Substitutions in a minibinder designed against tRNA-specific adenosine deaminase

The target is tRNA-specific adenosine deaminase from Omnitrophica bacterium.

Target sequence: MGLVKKEEYFMRKALGLAQRALDEEEVPVGCVIVYKEKVIAQAYNQVERLKDCTAHAEMIALTQAESFLQSKWLKNCSVYVTIEPCLMCAVAISLCRVKEVIFGASQPKVGGFGSLVDINTLKISPRIRIKSGILEDDCRFLIQNFFKERRRK

Starting binder sequence: QPKIDLDAMSEEEKRRFLQRLFAAYVNFRLVEKYGGDDDEINSPSFRWFRRNRDKLSAAFKVYKKGDDDDNVEEALRLLRELFS

Co-folded model of the target and the binder:
Amino acid sequence: MGLVKKEEYFMRKALGLAQRALDEEEVPVGCVIVYKEKVIAQAYNQVERLKDCTAHAEMIALTQAESFLQSKWLKNCSVYVTIEPCLMCAVAISLCRVKEVIFGASQPKVGGFGSLVDINTLKISPRIRIKSGILEDDCRFLIQNFFKERRRK
Amino acid sequence: QPKIDLDAMSEEEKRRFLQRLFAAYVNFRLVEKYGGDDDEINSPSFRWFRRNRDKLSAAFKVYKKGDDDDNVEEALRLLRELFS
């Protein structure tokens, strides 16, 4: 696997999880967390299944990674998520001191890493490196089609 | 793969079916392009997508033009043989 394809490889795995969310009638968001180039957490949105409005892919993945590493800190972890984390998840990621967040499609109304707000400007933790646009069109395709269908009467 | 009766579906069911199918197809294309685990590449679903790639590609191109009823019905028309 070429060096330029590493970020796309991990985002592709997150997108496969987003597809599972879609198959379960969930908002199609998938998240993987990478430590030392290995996936240590894999989650997808489960708000409806768990009846828990906070059961976003990122929140579930953070807990998995913390359990895997036996640590509340994820300092050397990269979070790959198909859509820009909302403010809630952006704060959670920041509190875990994640090294970097990589996402596909922006979330203009609620995004916490550059759309609604950039969590780094709130100074609640060390700066998180942000990268966007990885497999952006594919990530946007899943999320936009989900909401477009739900808006029909 | 389950047997699907496209003629028995409501318009909502057709849209949800295509939404799921094309999400899986996008994932298949990305596994081809960027690589995947042995379990992914050797799965029955991956083999099914690979076997039917040309029809799926043609239908996806129509579906991506827009989600109006004409594009949905044309995409389903292109895919009908895969599910009969």
């Amino acid at each position: 696997m070429g060096l330029v394809k590493k970020e796309e490889y991990f985002m592709r795995k997150a997108l496969g999880l987003a597809q599972r969310a879609l198959d379960e009638e969930e908002v199609p968001v998938g998240c993987v967390i990478v430590y030392k180039e290995k996936v240590i957490a894999q989650a997808y949105n489960q708000v409806e299944r768990l009846k828990d409005c906070t059961a976003h892919a990122e929140m579930i993945a953070l807990t998995q990674a913390e359990s895997f590493l036996q640590s509340k800190w994820l300092k050397n972890c990269s979070v790959y998520v198909t859509i820009e984390p909302c403010l809630m998840c952006a704060v959670a990621i920041s509190l875990c001191r994640v090294k970097e967040v990589i996402f596909g499609a922006s979330q203009p109304k609620v995004g916490g890493f550059g759309s609604l707000v950039d969590i780094n400007t709130l100074k609640i933790s060390p700066r998180i490196r942000i990268k966007s646009g990885i497999l952006e069109d594919d990530c946007r395709f899943l999320i936009q089609n989900f909401f477009k269908e739900r808006r029909r009467k | 793969q389950p047997k699907i009766d496209l003629d028995a579906m409501s318009e909502e069911e057709k849209r949800r079916f295509l939404q799921r199918l094309f999400a899986a197809y996008v994932n298949f294309r990305l596994v081809e392009k960027y690589g995947g685990d042995d379990d992914e590449i050797n799965s029955p679903s991956f083999r099914w997508f690979r076997r039917n790639r040309d029809k799926l590609s043609a239908a996806f191109k129509v579906y991506k033009k827009g989600d109006d009823d004409d594009n949905v019905e044309e995409a389903l028309r292109l895919l009908r043989e895969l599910f009969s």

All structures here are computed models, and every effect on binding is a prediction drawn from them rather than a measurement.

The first variant combines E12S, V26I and K55A, and predicted binding is stronger than for the starting design. In binder helix 1, Glu12 sits near the like-charged target Glu149, whereas Ser12 hydrogen bonds to it, plausibly turning a repulsion into an attraction. Ile26 lies against target Asp138 and Phe141 as valine did, and position 55 in helix 3 makes no lasting contact with either side chain. Binder Asn27 also gains hydrogen bonds to target Gln19 and the Gly16 backbone. No substitution can be credited alone, and all three carry forward as the current lead.

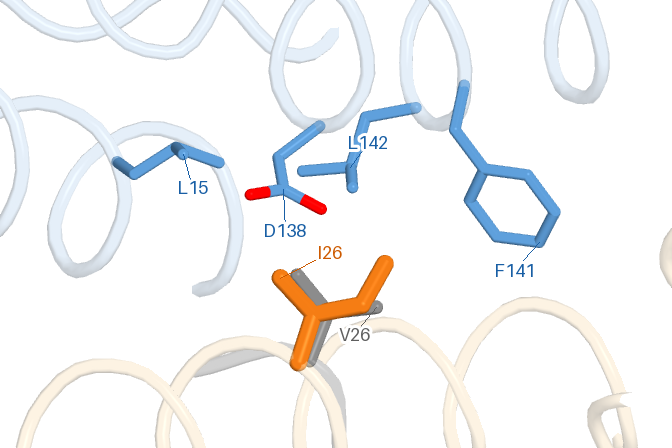
V26I beside target Leu15, Asp138, Phe141 and Leu142, with the old side chain gray, the new one orange and target residues blue. Throughout, dashed lines are the polar contacts of just the one model drawn; the text goes by what most predictions agree on, which may be fewer bonds.

R20K, in helix 1, strengthens predicted binding. Like the arginine, Lys20 forms a salt bridge with target Glu25 and rests against target Leu22, but it also touches target Asp23. The slimmer cationic group may fit this acidic patch better, and the substitution is kept.

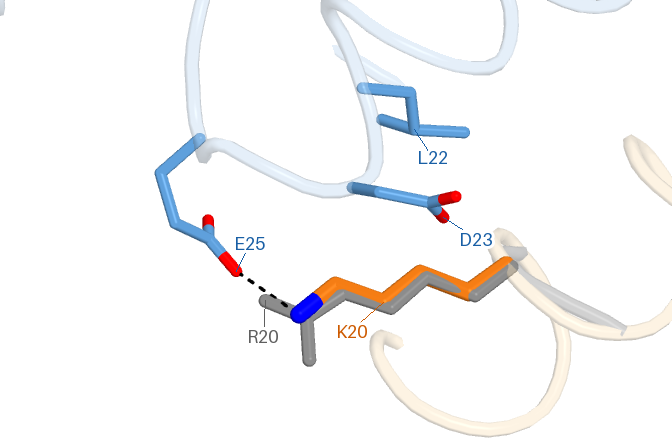
R20K with target Leu22, Asp23 and Glu25.

With Q19L, predicted binding is much weaker than for the current lead. Binder Gln19, in helix 1, hydrogen bonds to the backbone of target Asn145 and lies against Asn145 and Glu149. The variant is modeled in a different placement, with Leu19 among target Met59, Leu62, Ala92 and Cys96. A leucine side chain cannot make the hydrogen bond, which suggests that the amide helps fix the binder at its original site.

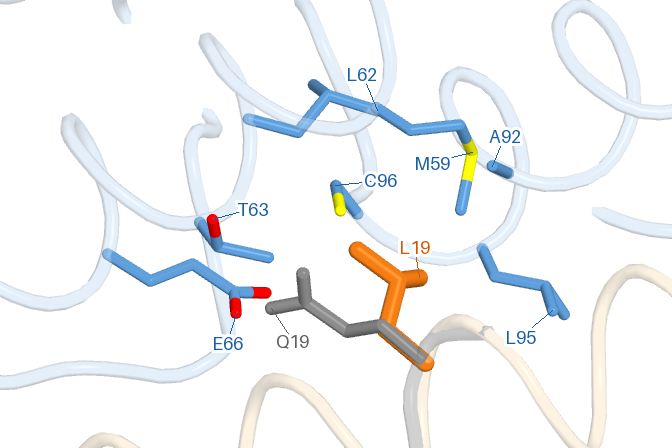
Q19L, with the old binder laid onto the new pose, near target Met59, Leu62, Ala92 and Cys96.

Combining D37Q, E40D and D67V weakens predicted binding greatly. In the current lead, binder Asp37 in a loop pairs with target Lys13, Glu40 in helix 2 with target Arg12, and Asp67 in a later loop with target Lys148 and Arg152. The variant cannot be placed reliably, so its contacts are unknown. Removing two carboxylates and shortening the reach of a third probably undermines these salt bridges.

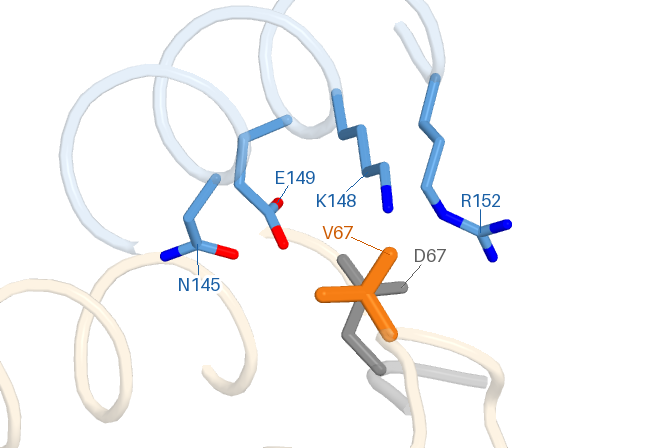
D67V with target Asn145, Lys148, Glu149 and Arg152.

A variant carrying N27Y, D37E and Y63F is predicted to bind far more weakly. Before the change, binder Asn27 grazes target Arg12, Gly16 and Gln19, Asp37 pairs with target Lys13, and Tyr63 in helix 3 lies against target Phe141. Afterward, no dependable complex emerges. Tyrosine may be too large for the space at position 27, although the two conservative substitutions could also contribute.

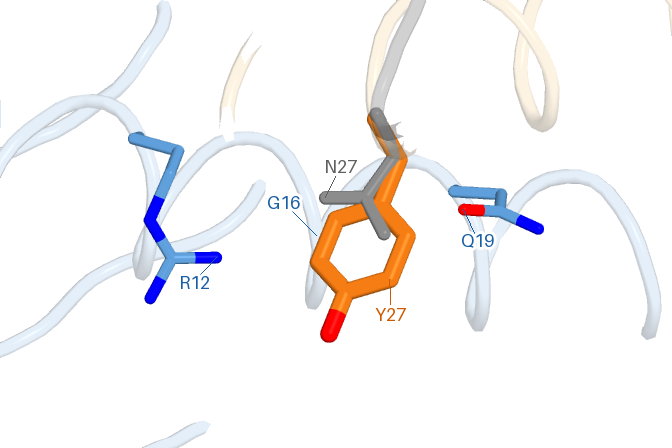
N27Y, laid onto the earlier design's pose, with target Arg12, Gly16 and Gln19.

For R16Y, A24R and D67F together, predicted binding is much weaker. They replace binder Arg16, which forms a salt bridge from helix 1 to target Glu25, Ala24, which just reaches target Gln19, and Asp67, the partner of target Lys148 and Arg152. The variant's position on the target is uncertain. Lost charge pairs and added bulk at position 24 are both possible causes.

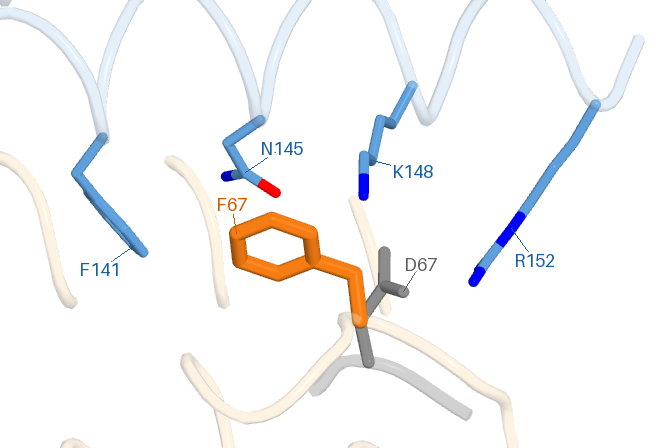
D67F with target Phe141, Asn145, Lys148 and Arg152.

D68G leaves predicted binding about the same. Neither residue at this loop position holds a contact with the target. Binder Asp67 loses its salt bridges and its proximity to target Glu149, while binder Asp69 pairs with target Arg152 and binder Arg15 with target Glu149. These changes may offset one another, and the substitution is not retained.

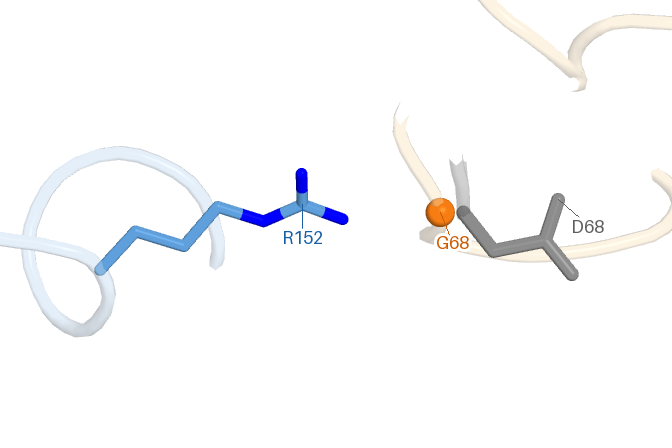
D68G with target Arg152.

Predicted binding is weaker with A24S. Binder Ala24, in helix 1, only brushes target Gln19, whereas serine hydrogen bonds to it. The contacts do not explain the loss, but the variant shows that an added hydrogen bond need not improve a design.

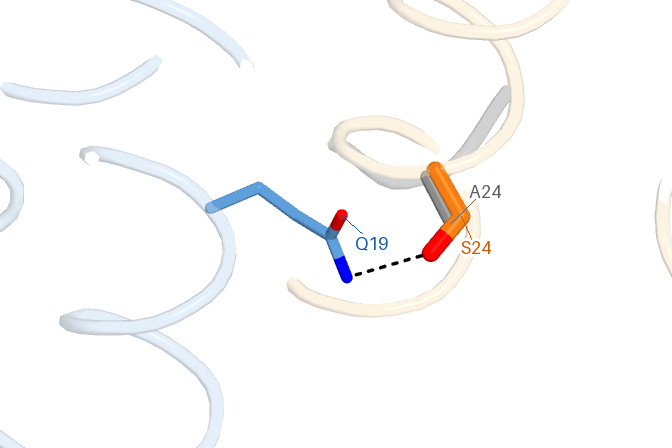
A24S with target Gln19.

The substitutions K20Y, D37P and E40P give much weaker predicted binding. Each removes a salt-bridging side chain, the respective target partners being Glu25, Lys13 and Arg12, and the model finds no trustworthy arrangement for the variant. Besides the lost charges, proline may distort the binder backbone, particularly at position 40 in helix 2.

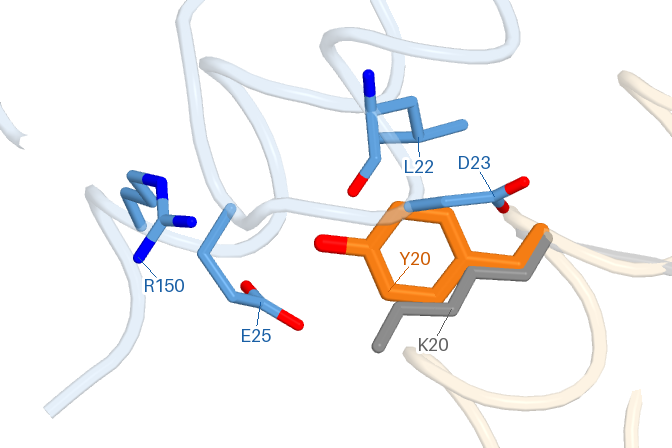
K20Y, laid onto the earlier design's pose, with target Leu22, Asp23, Glu25 and Arg150.

With F49S, F60L and D69P, predicted binding is stronger. In binder helix 3, Leu60 preserves the contact that phenylalanine made with target Phe141. Position 49 in the same helix and position 69 in helix 4 have no persistent target contact before or after. Binder Arg15 gains a salt bridge to target Glu149, perhaps through a small shift in the binder, but the gain cannot be traced to one substitution. This variant becomes the current lead.

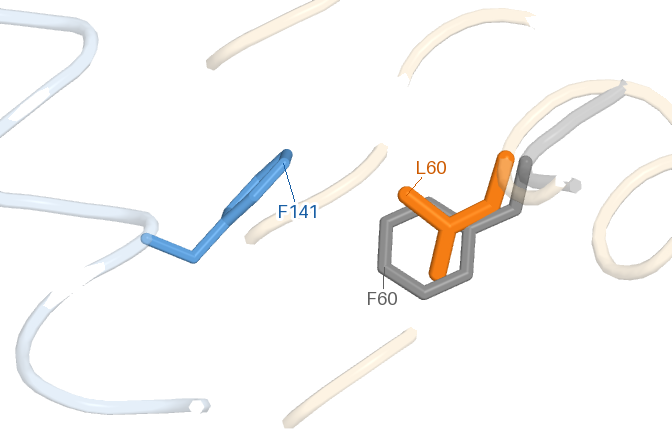
F60L with target Phe141.

A23F weakens predicted binding. Binder Ala23, in helix 1, sits against target Gln19 and Leu142. Phenylalanine keeps both contacts and reaches target Leu15, but neighboring binder Phe22 loses its contact with target Phe141. The larger ring may prop the helix away from a surface that alanine lets it approach closely.

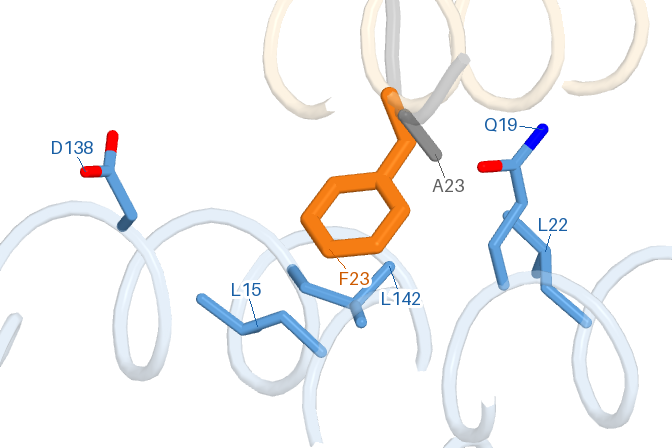
A23F with target Leu15, Gln19, Leu22, Asp138 and Leu142.

The K64I variant has far weaker predicted binding. Binder Lys64, in helix 3, lies against target Phe141, whereas with isoleucine the binder has no well-defined placement. That contact alone hardly explains so large an effect, though a long, flexible side chain may suit the edge of this hydrophobic patch better than a branched one.

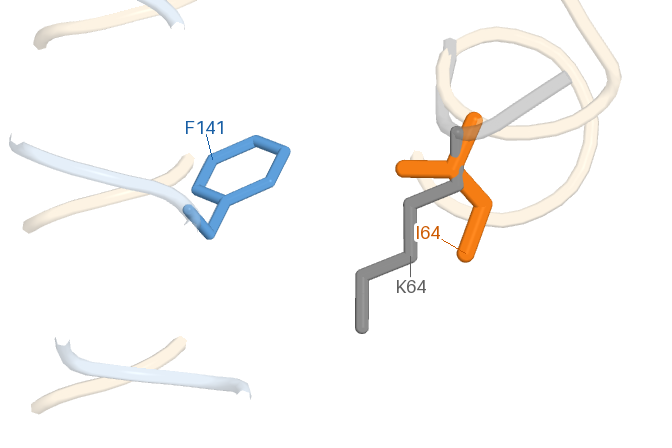
K64I, laid onto the earlier design's pose, with target Phe141.

D67E makes predicted binding much weaker. Binder Asp67 forms salt bridges with target Lys148 and Arg152, while glutamate still touches Lys148 but pairs only with Arg152. The bridge from binder Arg15 to target Glu149 also disappears. Since the D68G variant gives up the Asp67 bridges at no evident cost while gaining others, the problem here may be a loss of charge pairs without replacement.

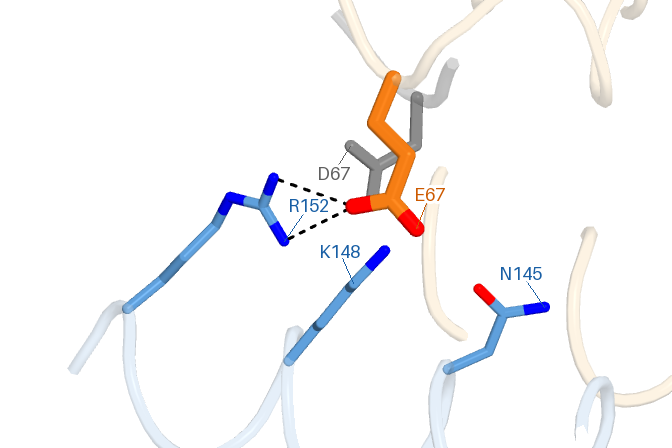
D67E with target Asn145, Lys148 and Arg152.

Predicted binding is essentially unchanged by E11M. Neither glutamate nor methionine at this helix 1 position engages the target consistently, which probably explains the tolerance. The current lead keeps Glu11.

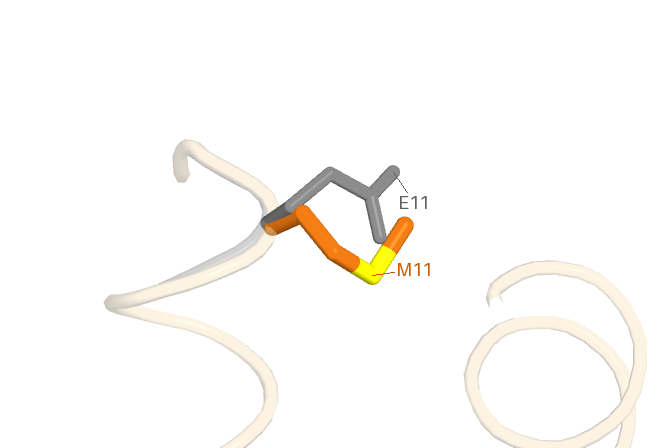
E11M, with no target residue close enough to be drawn.

Together, A8K, Q19R and L30A yield weaker predicted binding. Binder loop position 8 makes no stable contact in either form. Arg19 still touches target Asn145 and adds a salt bridge to target Glu149, but lacks the backbone hydrogen bond of glutamine. In helix 1, Leu30 contacts target Arg12, Leu15, Leu135 and Asp138, of which alanine retains only Arg12. The lost hydrogen bond, the reduced packing or both may outweigh the new charge pair.

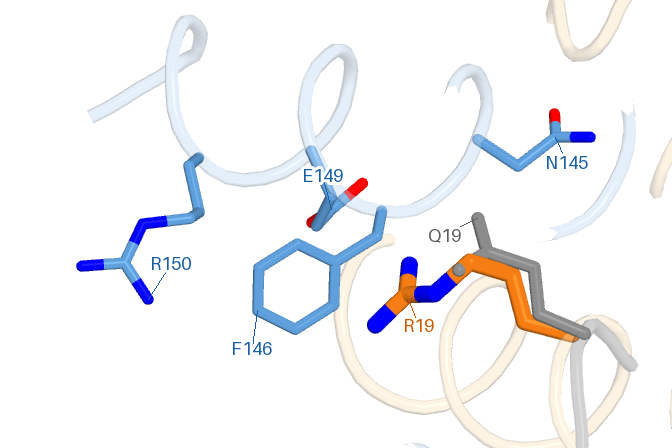
Q19R with target Asn145, Phe146, Glu149 and Arg150.

When S12K, F22L and A24L are made in helix 1, predicted binding is much weaker. In the current lead, binder Ser12 hydrogen bonds to target Glu149, Phe22 rests on target Phe141, and Ala24 lightly touches target Gln19. No reliable placement is obtained for the variant. Poor tolerance of anything larger than alanine at position 24 would fit the serine and arginine variants too, but the other two substitutions may matter as much.

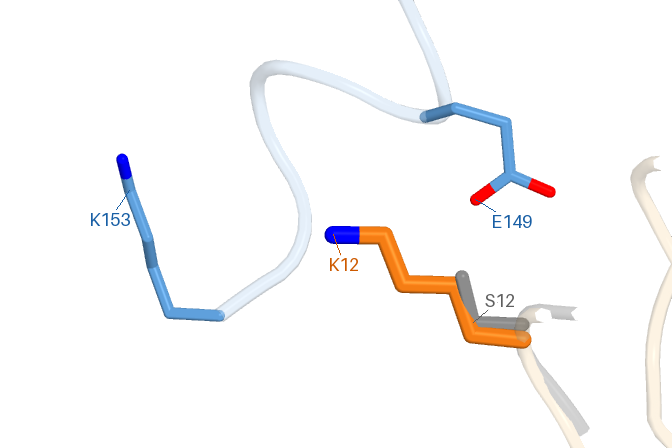
S12K with target Glu149 and Lys153.

The best design overall carries E12S, R20K, V26I, F49S, K55A, F60L and D69P. Its interface is modeled with confidence, and its predicted binding is much stronger than that of the starting design.

Final binder sequence: QPKIDLDAMSESEKRRFLQKLFAAYINFRLVEKYGGDDDEINSPSFRWSRRNRDALSAALKVYKKGDDPDNVEEALRLLRELFS

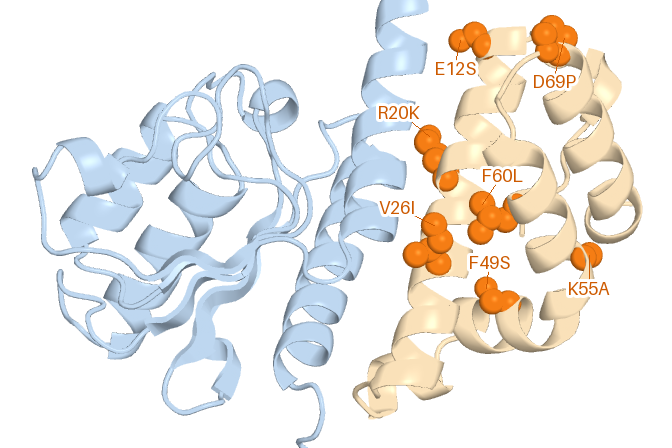
The final complex, with the target pale blue, the binder pale orange and side chains that differ from the start as orange spheres.

The predictions favor a binder whose first helix lays a hydrophobic face along the target. Binder Phe22 and Ile26, joined by Leu60, Tyr63 and Lys64 from helix 3, gather around target Phe141. A small Ala23 suits the surface at target Leu142, and a full-sized Leu30 reaches target Leu15 and Leu135. Neutral polar groups are favored at binder positions 19 and 12, with glutamine bonding to the target Asn145 backbone and serine to target Glu149.

Around this core, the predictions favor complementary charges. Binder Arg16 and Lys20 face target Glu25, binder Arg15 faces target Glu149, binder Asp37 and Glu40 meet target Lys13 and Arg12, and the short binder Asp67 spans target Lys148 and Arg152. Single substitutions argue against leucine at binder position 19, phenylalanine at 23, serine at 24, isoleucine at 64 and glutamate at 67. The combined variants also argue against removing several salt-bridging side chains at once, although they do not show which matters most.